Side-chain replacements in a nanobody against Sirex odorant binding protein 9

The target was odorant binding protein 9 from Sirex: MEKLRLVIILTLCFQTILIRAKLPDWVPPDIIELVAEDKKRCMDEHKVDQATIDKADNGDIPNEQNIKCYMHCMMESFSVIDENGEIEEETFVGFLPEQFQTKARQSLSACANKGGADPCDKLYNTMMCFIPLAPELWYVL

The starting nanobody, numbered sequentially along the chain: QVQLQESGGGLVQPGGSLRLSCAASGTNIGRGIVGWYRQAPGKERELVASILTPRKTKYAESVEGRFTISRDNVKNTLYLQMNSLKPEDTAMYYCRDVWNRSWGQGTQVTVSS

Predicted structure:
Amino acid sequence: MEKLRLVIILTLCFQTILIRAKLPDWVPPDIIELVAEDKKRCMDEHKVDQATIDKADNGDIPNEQNIKCYMHCMMESFSVIDENGEIEEETFVGFLPEQFQTKARQSLSACANKGGADPCDKLYNTMMCFIPLAPELWYVL
Amino acid sequence: QVQLQESGGGLVQPGGSLRLSCAASGTNIGRGIVGWYRQAPGKERELVASILTPRKTKYAESVEGRFTISRDNVKNTLYLQMNSLKPEDTAMYYCRDVWNRSWGQGTQVTVSS
């Protein structure tokens, strides 16, 4: 009884996984403030809550139109993606510190030919290719 | 090593203009996120203007329409054109390279009659 209660308590403690996405430590807090207005707009337009964004930030992007179009909205707001759903490579890597830009550029280039049913889906397919190649560089605001 | 050097501050009357410059070395300010921040005595440092991408800039509400941020990638220099200056714009102005977490030493802007 005592041993079983201890195991259950320990299991419950370890099952409290922080699923809250934490931005990587190398992301300066300036970035959060600089994008806040666009983030609020894109969340409102696509009916996305913070919990869904936190999943995507953790690399677990639901295959749902709202989060896919939220990511597209954010990238479009900063001219990272063009009107055809094509990512502007140098603008994309500009959201990373210089030491990561070479790997990010190579990884994005390896994913350059993904298609999709619409620009949001195209972006999703590209990111699903990118994340396994450079998981340590991935974050979603 | 990244170095940012501001210049162009000074004393100016209300309604006047100043142009701040930030010469950068050890980094390419055309790649990444750069901006101007300011800090008045007894206040927190606050954003004035930033260039996030070649086509995206941000301004604090208090300076929008009066200040213009720009950069010259050939000279590797960031600028802040400040027009219609007010006493409330009095502060130390700092250049920021966001990804390099780098600050300049600051240049003082004082707007008083």

All structures and changes in binding described here were computed, not measured.

1. Let's begin with G32->V in CDR1, where the glycine only grazed target G94. Relative to the starting design, our baseline, this seemed to disfavor predicted complex formation. The valine found no steady partner, so it apparently added bulk for no return, although binder R31 gained a salt bridge to target E90.

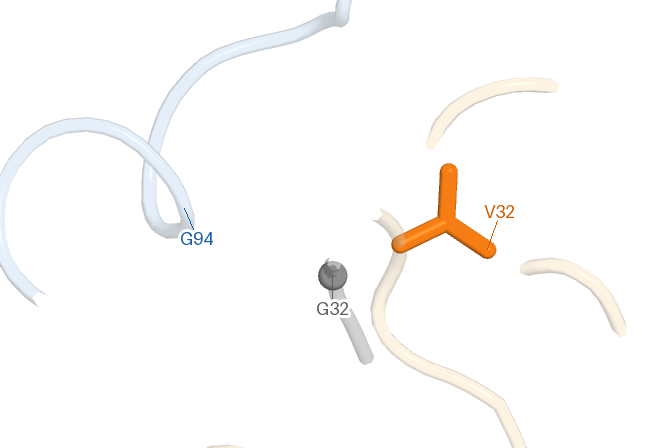
G32->V beside target G94, with the old side chain gray, the new one orange and target residues blue. Throughout, dashed lines are the polar contacts of just the one model drawn; a bond that most other predictions lack is treated as absent in the text.

2. T53->L replaced a CDR2 threonine that hydrogen-bonded to the backbone of target F78 and lay against F78, T91 and F95. This variant was predicted to perform far worse than the baseline. Leucine met only target T91 and G94, and binder R55 left target S79. The larger side chain probably fitted poorly beside the two phenylalanines.

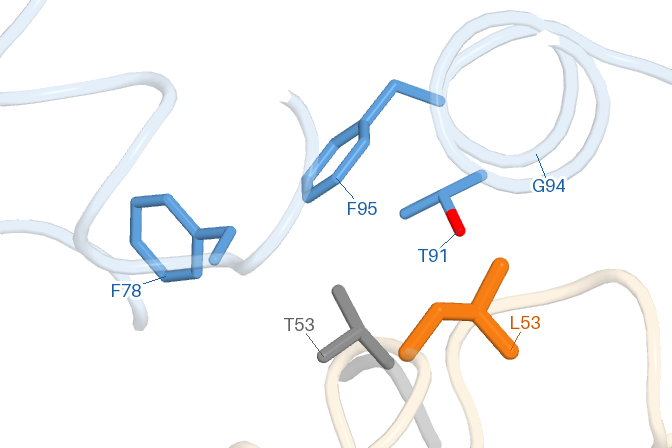
T53->L with target F78, T91, G94 and F95.

3. L52->A shortened a CDR2 residue resting on target L34 and F78. Predicted affinity slipped. Alanine touched target F78 and F95 but not L34, and binder T53 lost its hold on F78. New CDR1 contacts did not compensate, suggesting that this hydrophobic patch needed more than a methyl group.

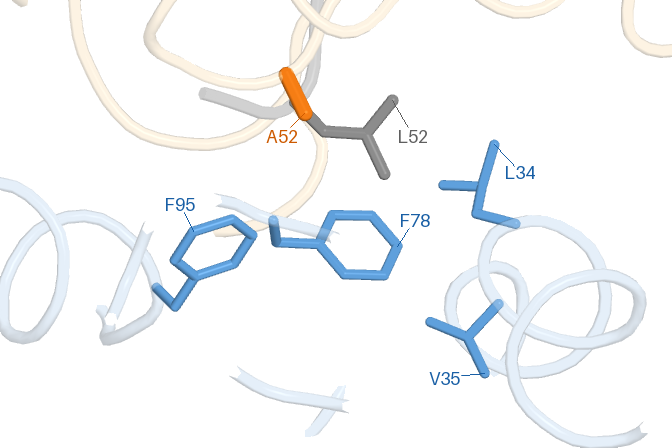
L52->A with target L34, V35, F78 and F95.

4. G32->F returned to the glycine skimming target G94. Per the model, it probably lowered affinity. The ring did reach target E90, T91 and G94, so the contacts alone don't explain the loss. With valine also failing, the loop may have depended on glycine's flexibility.

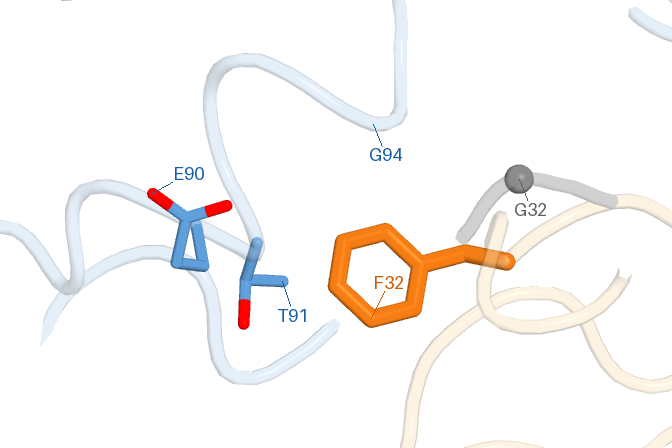
G32->F with target E90, T91 and G94.

5. Next came I33->R + R101->L. In CDR1, I33 leaned on target F95; in CDR3, R101 lay against target P28 and hydrogen-bonded to the D25 backbone. The pair seemed to strongly disfavor predicted complex formation, and no reliable binding arrangement emerged. A charge beside F95 or the missing hydrogen bond could have been responsible.

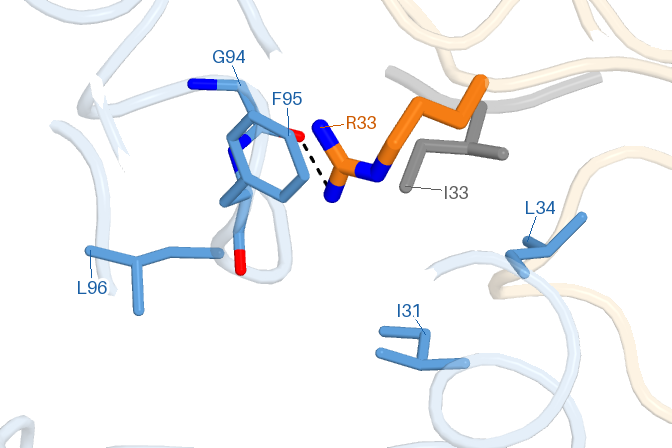
I33->R with target I31, L34, G94, F95 and L96.

6. In R31->N + L52->V + K56->R, CDR1's R31 had sat near the like-charged target R105, while L52 touched target L34 and F78. CDR2's K56 paired with target D38 and touched F78. The variant was predicted to outperform the baseline, and took its place. N31 avoided the repulsion, V52 added target F95, and R56 kept lysine's contacts while adding a hydrogen bond to the target S77 backbone. Any of these may have helped.

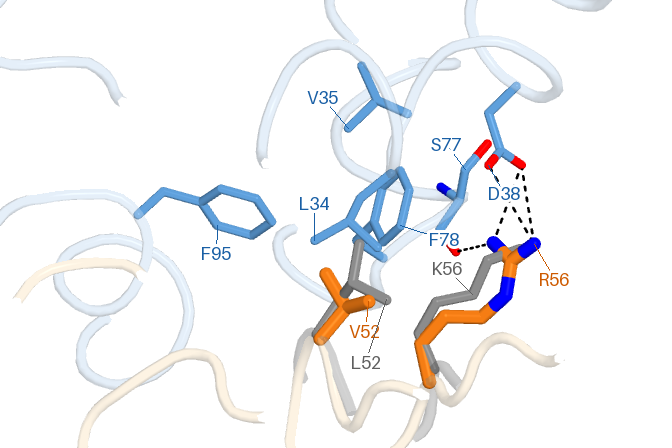
K56->R and L52->V with target L34, V35, D38, S77, F78 and F95.

7. T53->I + R96->T + V98->I changed the threonine bonded to target F78 and two CDR3 residues: R96, paired with target D30, and V98, against target P28, D30 and I31. Predicted affinity fell sharply. I53 merely brushed target E90, T91 and G94, T96 had no steady partner, and I98 lost target I31. Crowding at 53 would echo the leucine result, though it wasn't isolated here.

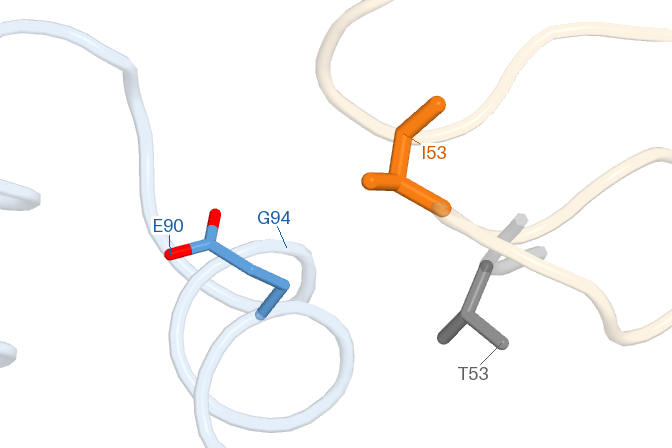
T53->I with target E90 and G94, the old binder laid onto the new pose.

8. T53->G + W99->I removed that threonine's side chain and replaced a CDR3 tryptophan that spanned target W26, P28, I31, F95, L96 and P97 and hydrogen-bonded to the G94 backbone. Per the model, this probably boosted affinity, and it became the baseline. G53 made only glancing contact, and I99 kept just target F95, L96 and P97. But binder I33, L47 and P54 gained target I31, E33 and S79, respectively. Perhaps less bulk let the surfaces settle together better.

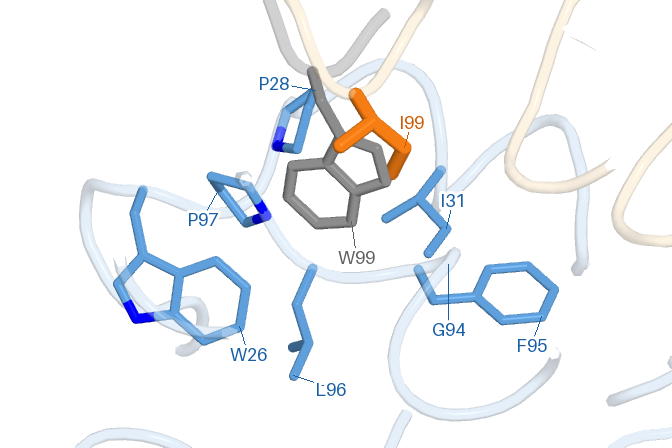
W99->I with target W26, P28, I31, G94, F95, L96 and P97.

9. Now consider N31->K + R56->Y + V98->Q. N31 touched target G94, R56 bridged to target E37 and D38 beside F78, and V98 rested on target P28 and D30. Together these seemed to heavily disfavor predicted complex formation, leaving no trustworthy pose. Losing the charge opposite two acids was one plausible cause among the three.

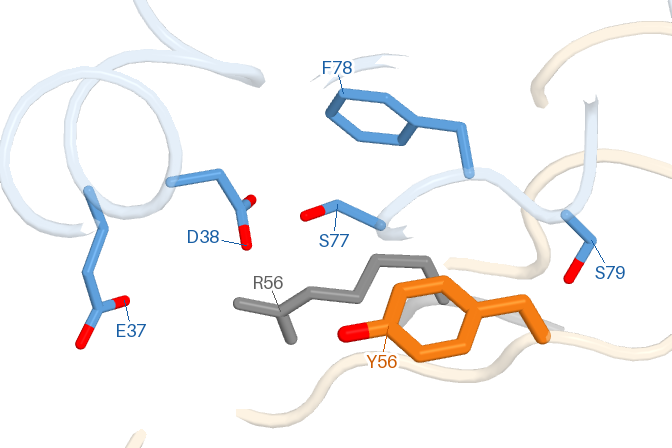
R56->Y with target E37, D38, S77, F78 and S79.

10. N31->L + V52->I + V98->F made three positions more hydrophobic. The old residues touched target G94, target F78 and F95, and target P28 and D30, respectively. The variant was predicted to underperform the baseline. I52 added target L34, F98 traded P28 for L34, and L31 scarcely engaged. Binder R56 and K58 both lost their salt bridges to target E37, possibly because the extra bulk shifted CDR2.

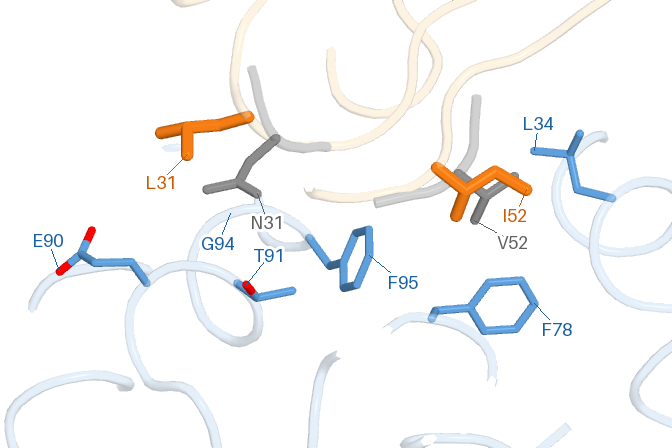
V52->I and N31->L with target L34, F78, E90, T91, G94 and F95.

11. In I33->N + G53->I + R101->G, I33 had lain against target I31 and F95, and G53 had skimmed target F78 and F95. R101 had touched target P28 and bonded to the D25 and V27 backbones. Predicted affinity dropped steeply, and the complex could not be placed with confidence. Lost hydrophobic contact, renewed bulk at 53 and lost hydrogen bonds were all candidate causes.

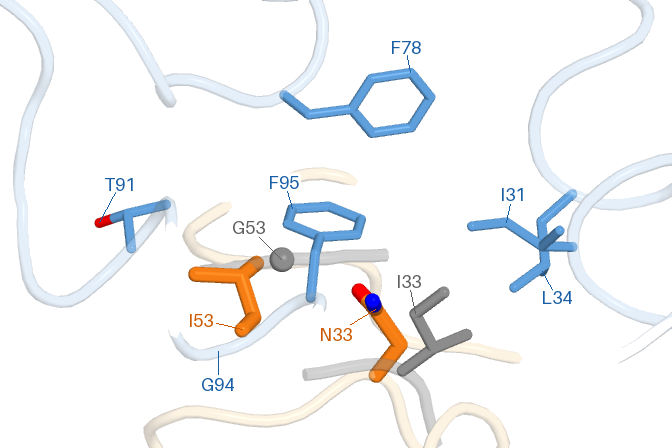
I33->N and G53->I with target I31, L34, F78, T91, G94 and F95.

12. S50->Y + I99->S changed a CDR2 serine just reaching target L34 and the isoleucine covering target F95, L96 and P97. Per the model, this probably lowered affinity greatly. Y50 met target L34, but framework L47 lost target E33 and L34. S99 bonded to the target G94 backbone and kept F95, yet released L96 and P97. Either crowding or thinner hydrophobic cover could explain it.

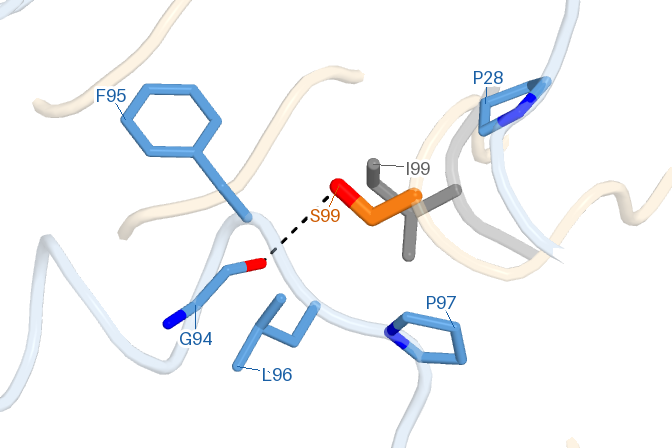
I99->S with target P28, G94, F95, L96 and P97.

13. K58->I replaced a CDR2 lysine that formed salt bridges with target E37 and D38. This seemed to favor predicted complex formation, and the variant became the baseline. Isoleucine settled against target L34. Since binder R56 already served both acids, a hydrophobic contact was presumably worth more than a second positive charge.

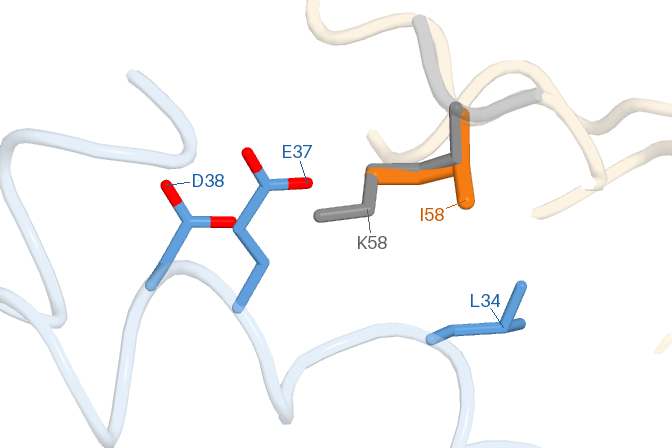
K58->I with target L34, E37 and D38.

14. V52->F + R101->T altered the valine among target L34, F78 and F95, and the arginine bonded to the target D25 and V27 backbones. The variant was predicted to perform worse than the baseline. F52 added target I31 and V35, while T101 touched target P28 without either hydrogen bond. The ring may have been too large, or its gains outweighed by those lost bonds.

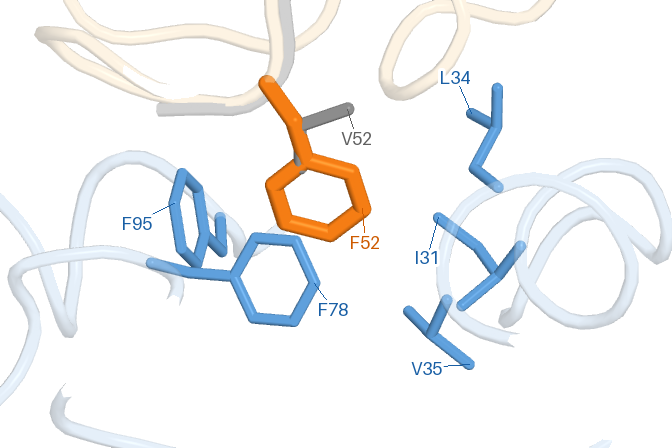
V52->F with target I31, L34, V35, F78 and F95.

15. In N31->K + G32->T + I99->W, the CDR1 pair had lightly touched target E90, G94 and F95, and I99 had rested on target F95 and P97. Predicted affinity fell a long way. Tryptophan regained its broad footprint, but T32 found no steady partner and K31 hardly engaged. Binder P54, R56 and R101 each lost a contact. Giving up G32 was a reasonable suspect, given the earlier single replacements.

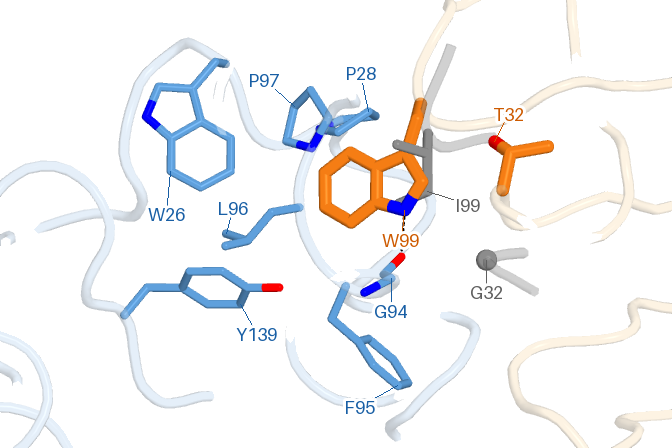
I99->W and G32->T with target W26, P28, G94, F95, L96, P97 and Y139.

16. R56->E + V98->L reversed the charge facing target E37 and D38 and enlarged the valine against target P28 and D30. Per the model, this probably cut affinity severely. L98 added target I31, while E56 still touched target F78 but lost both salt bridges and sat near the like-charged D38. Repulsion was the likelier culprit, though it wasn't tested alone.

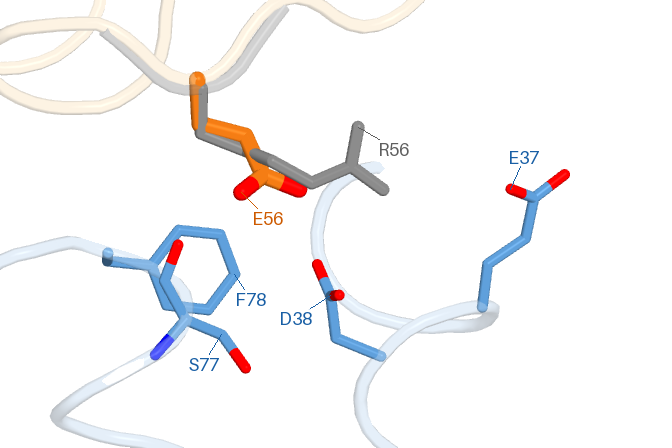
R56->E with target E37, D38, S77 and F78.

17. R96->F replaced the arginine paired with target D30. It seemed to leave predicted complex formation essentially unaffected, and the baseline stood. The ring lay against D30, and framework Y37 lost its hydrogen bond to that residue. Binder I33 and S50 gained contact with target I31 and L34, which perhaps offset the lost polar interactions.

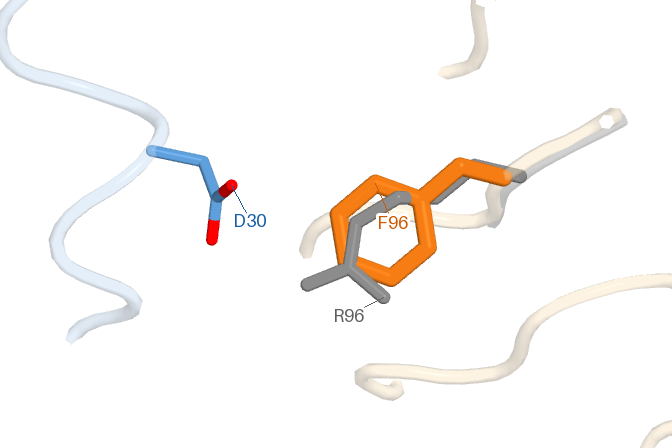
R96->F with target D30.

18. S50->A + P54->N changed the serine at the edge of target L34 and a CDR2 proline resting on target S79 and T91. The variant was predicted to perform worse than the baseline. A50 remained marginal, and N54 only brushed target F78 and S79. Losing proline's contacts and rigidity may have loosened the loop.

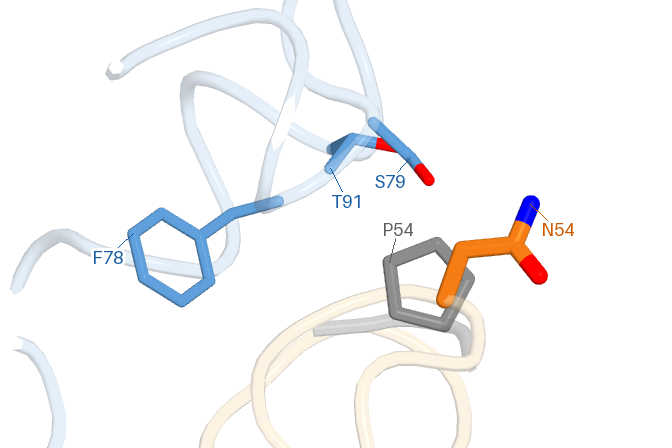
P54->N with target F78, S79 and T91.

The best design was therefore variant 13, carrying R31->N + L52->V + T53->G + K56->R + K58->I + W99->I. It was predicted to bind far better than the start, with a confidently modelled interface.

Its sequence was: QVQLQESGGGLVQPGGSLRLSCAASGTNIGNGIVGWYRQAPGKERELVASIVGPRRTIYAESVEGRFTISRDNVKNTLYLQMNSLKPEDTAMYYCRDVINRSWGQGTQVTVSS

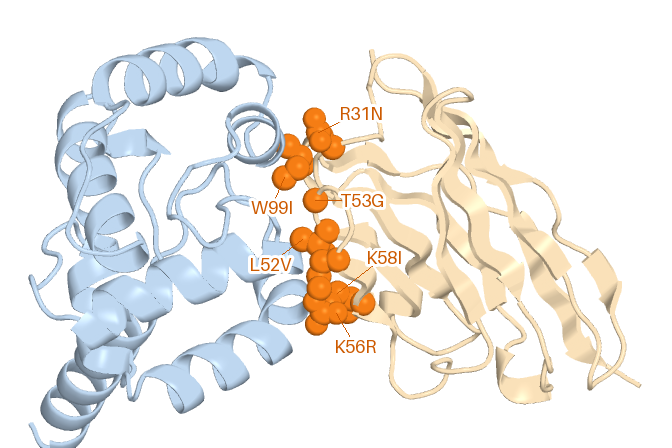
The whole final complex, with the target pale blue, the binder pale orange and side chains differing from the start as orange spheres.

So what did this target want? The predictions favored moderately sized hydrophobic side chains over target L34, F78, F95 and P97, supplied by binder I33, L47, V52, I58 and I99, with V98 against target P28. Around them, they favored R56 facing target E37 and D38, R101 reaching the target D25 and V27 backbones, and P54 beside target S79 and T91. Binder Y37 and R96 held target D30, although phenylalanine served about equally at 96.

The predictions argued against side chains at binder position 32, large ones at 53, alanine at 52 and a negative charge at 56. Several of these preferences rested on combined replacements and so remained tentative. Broadly, the modelled interface rewarded a close fit, and extra contacts from a bulkier residue were no guarantee of a gain.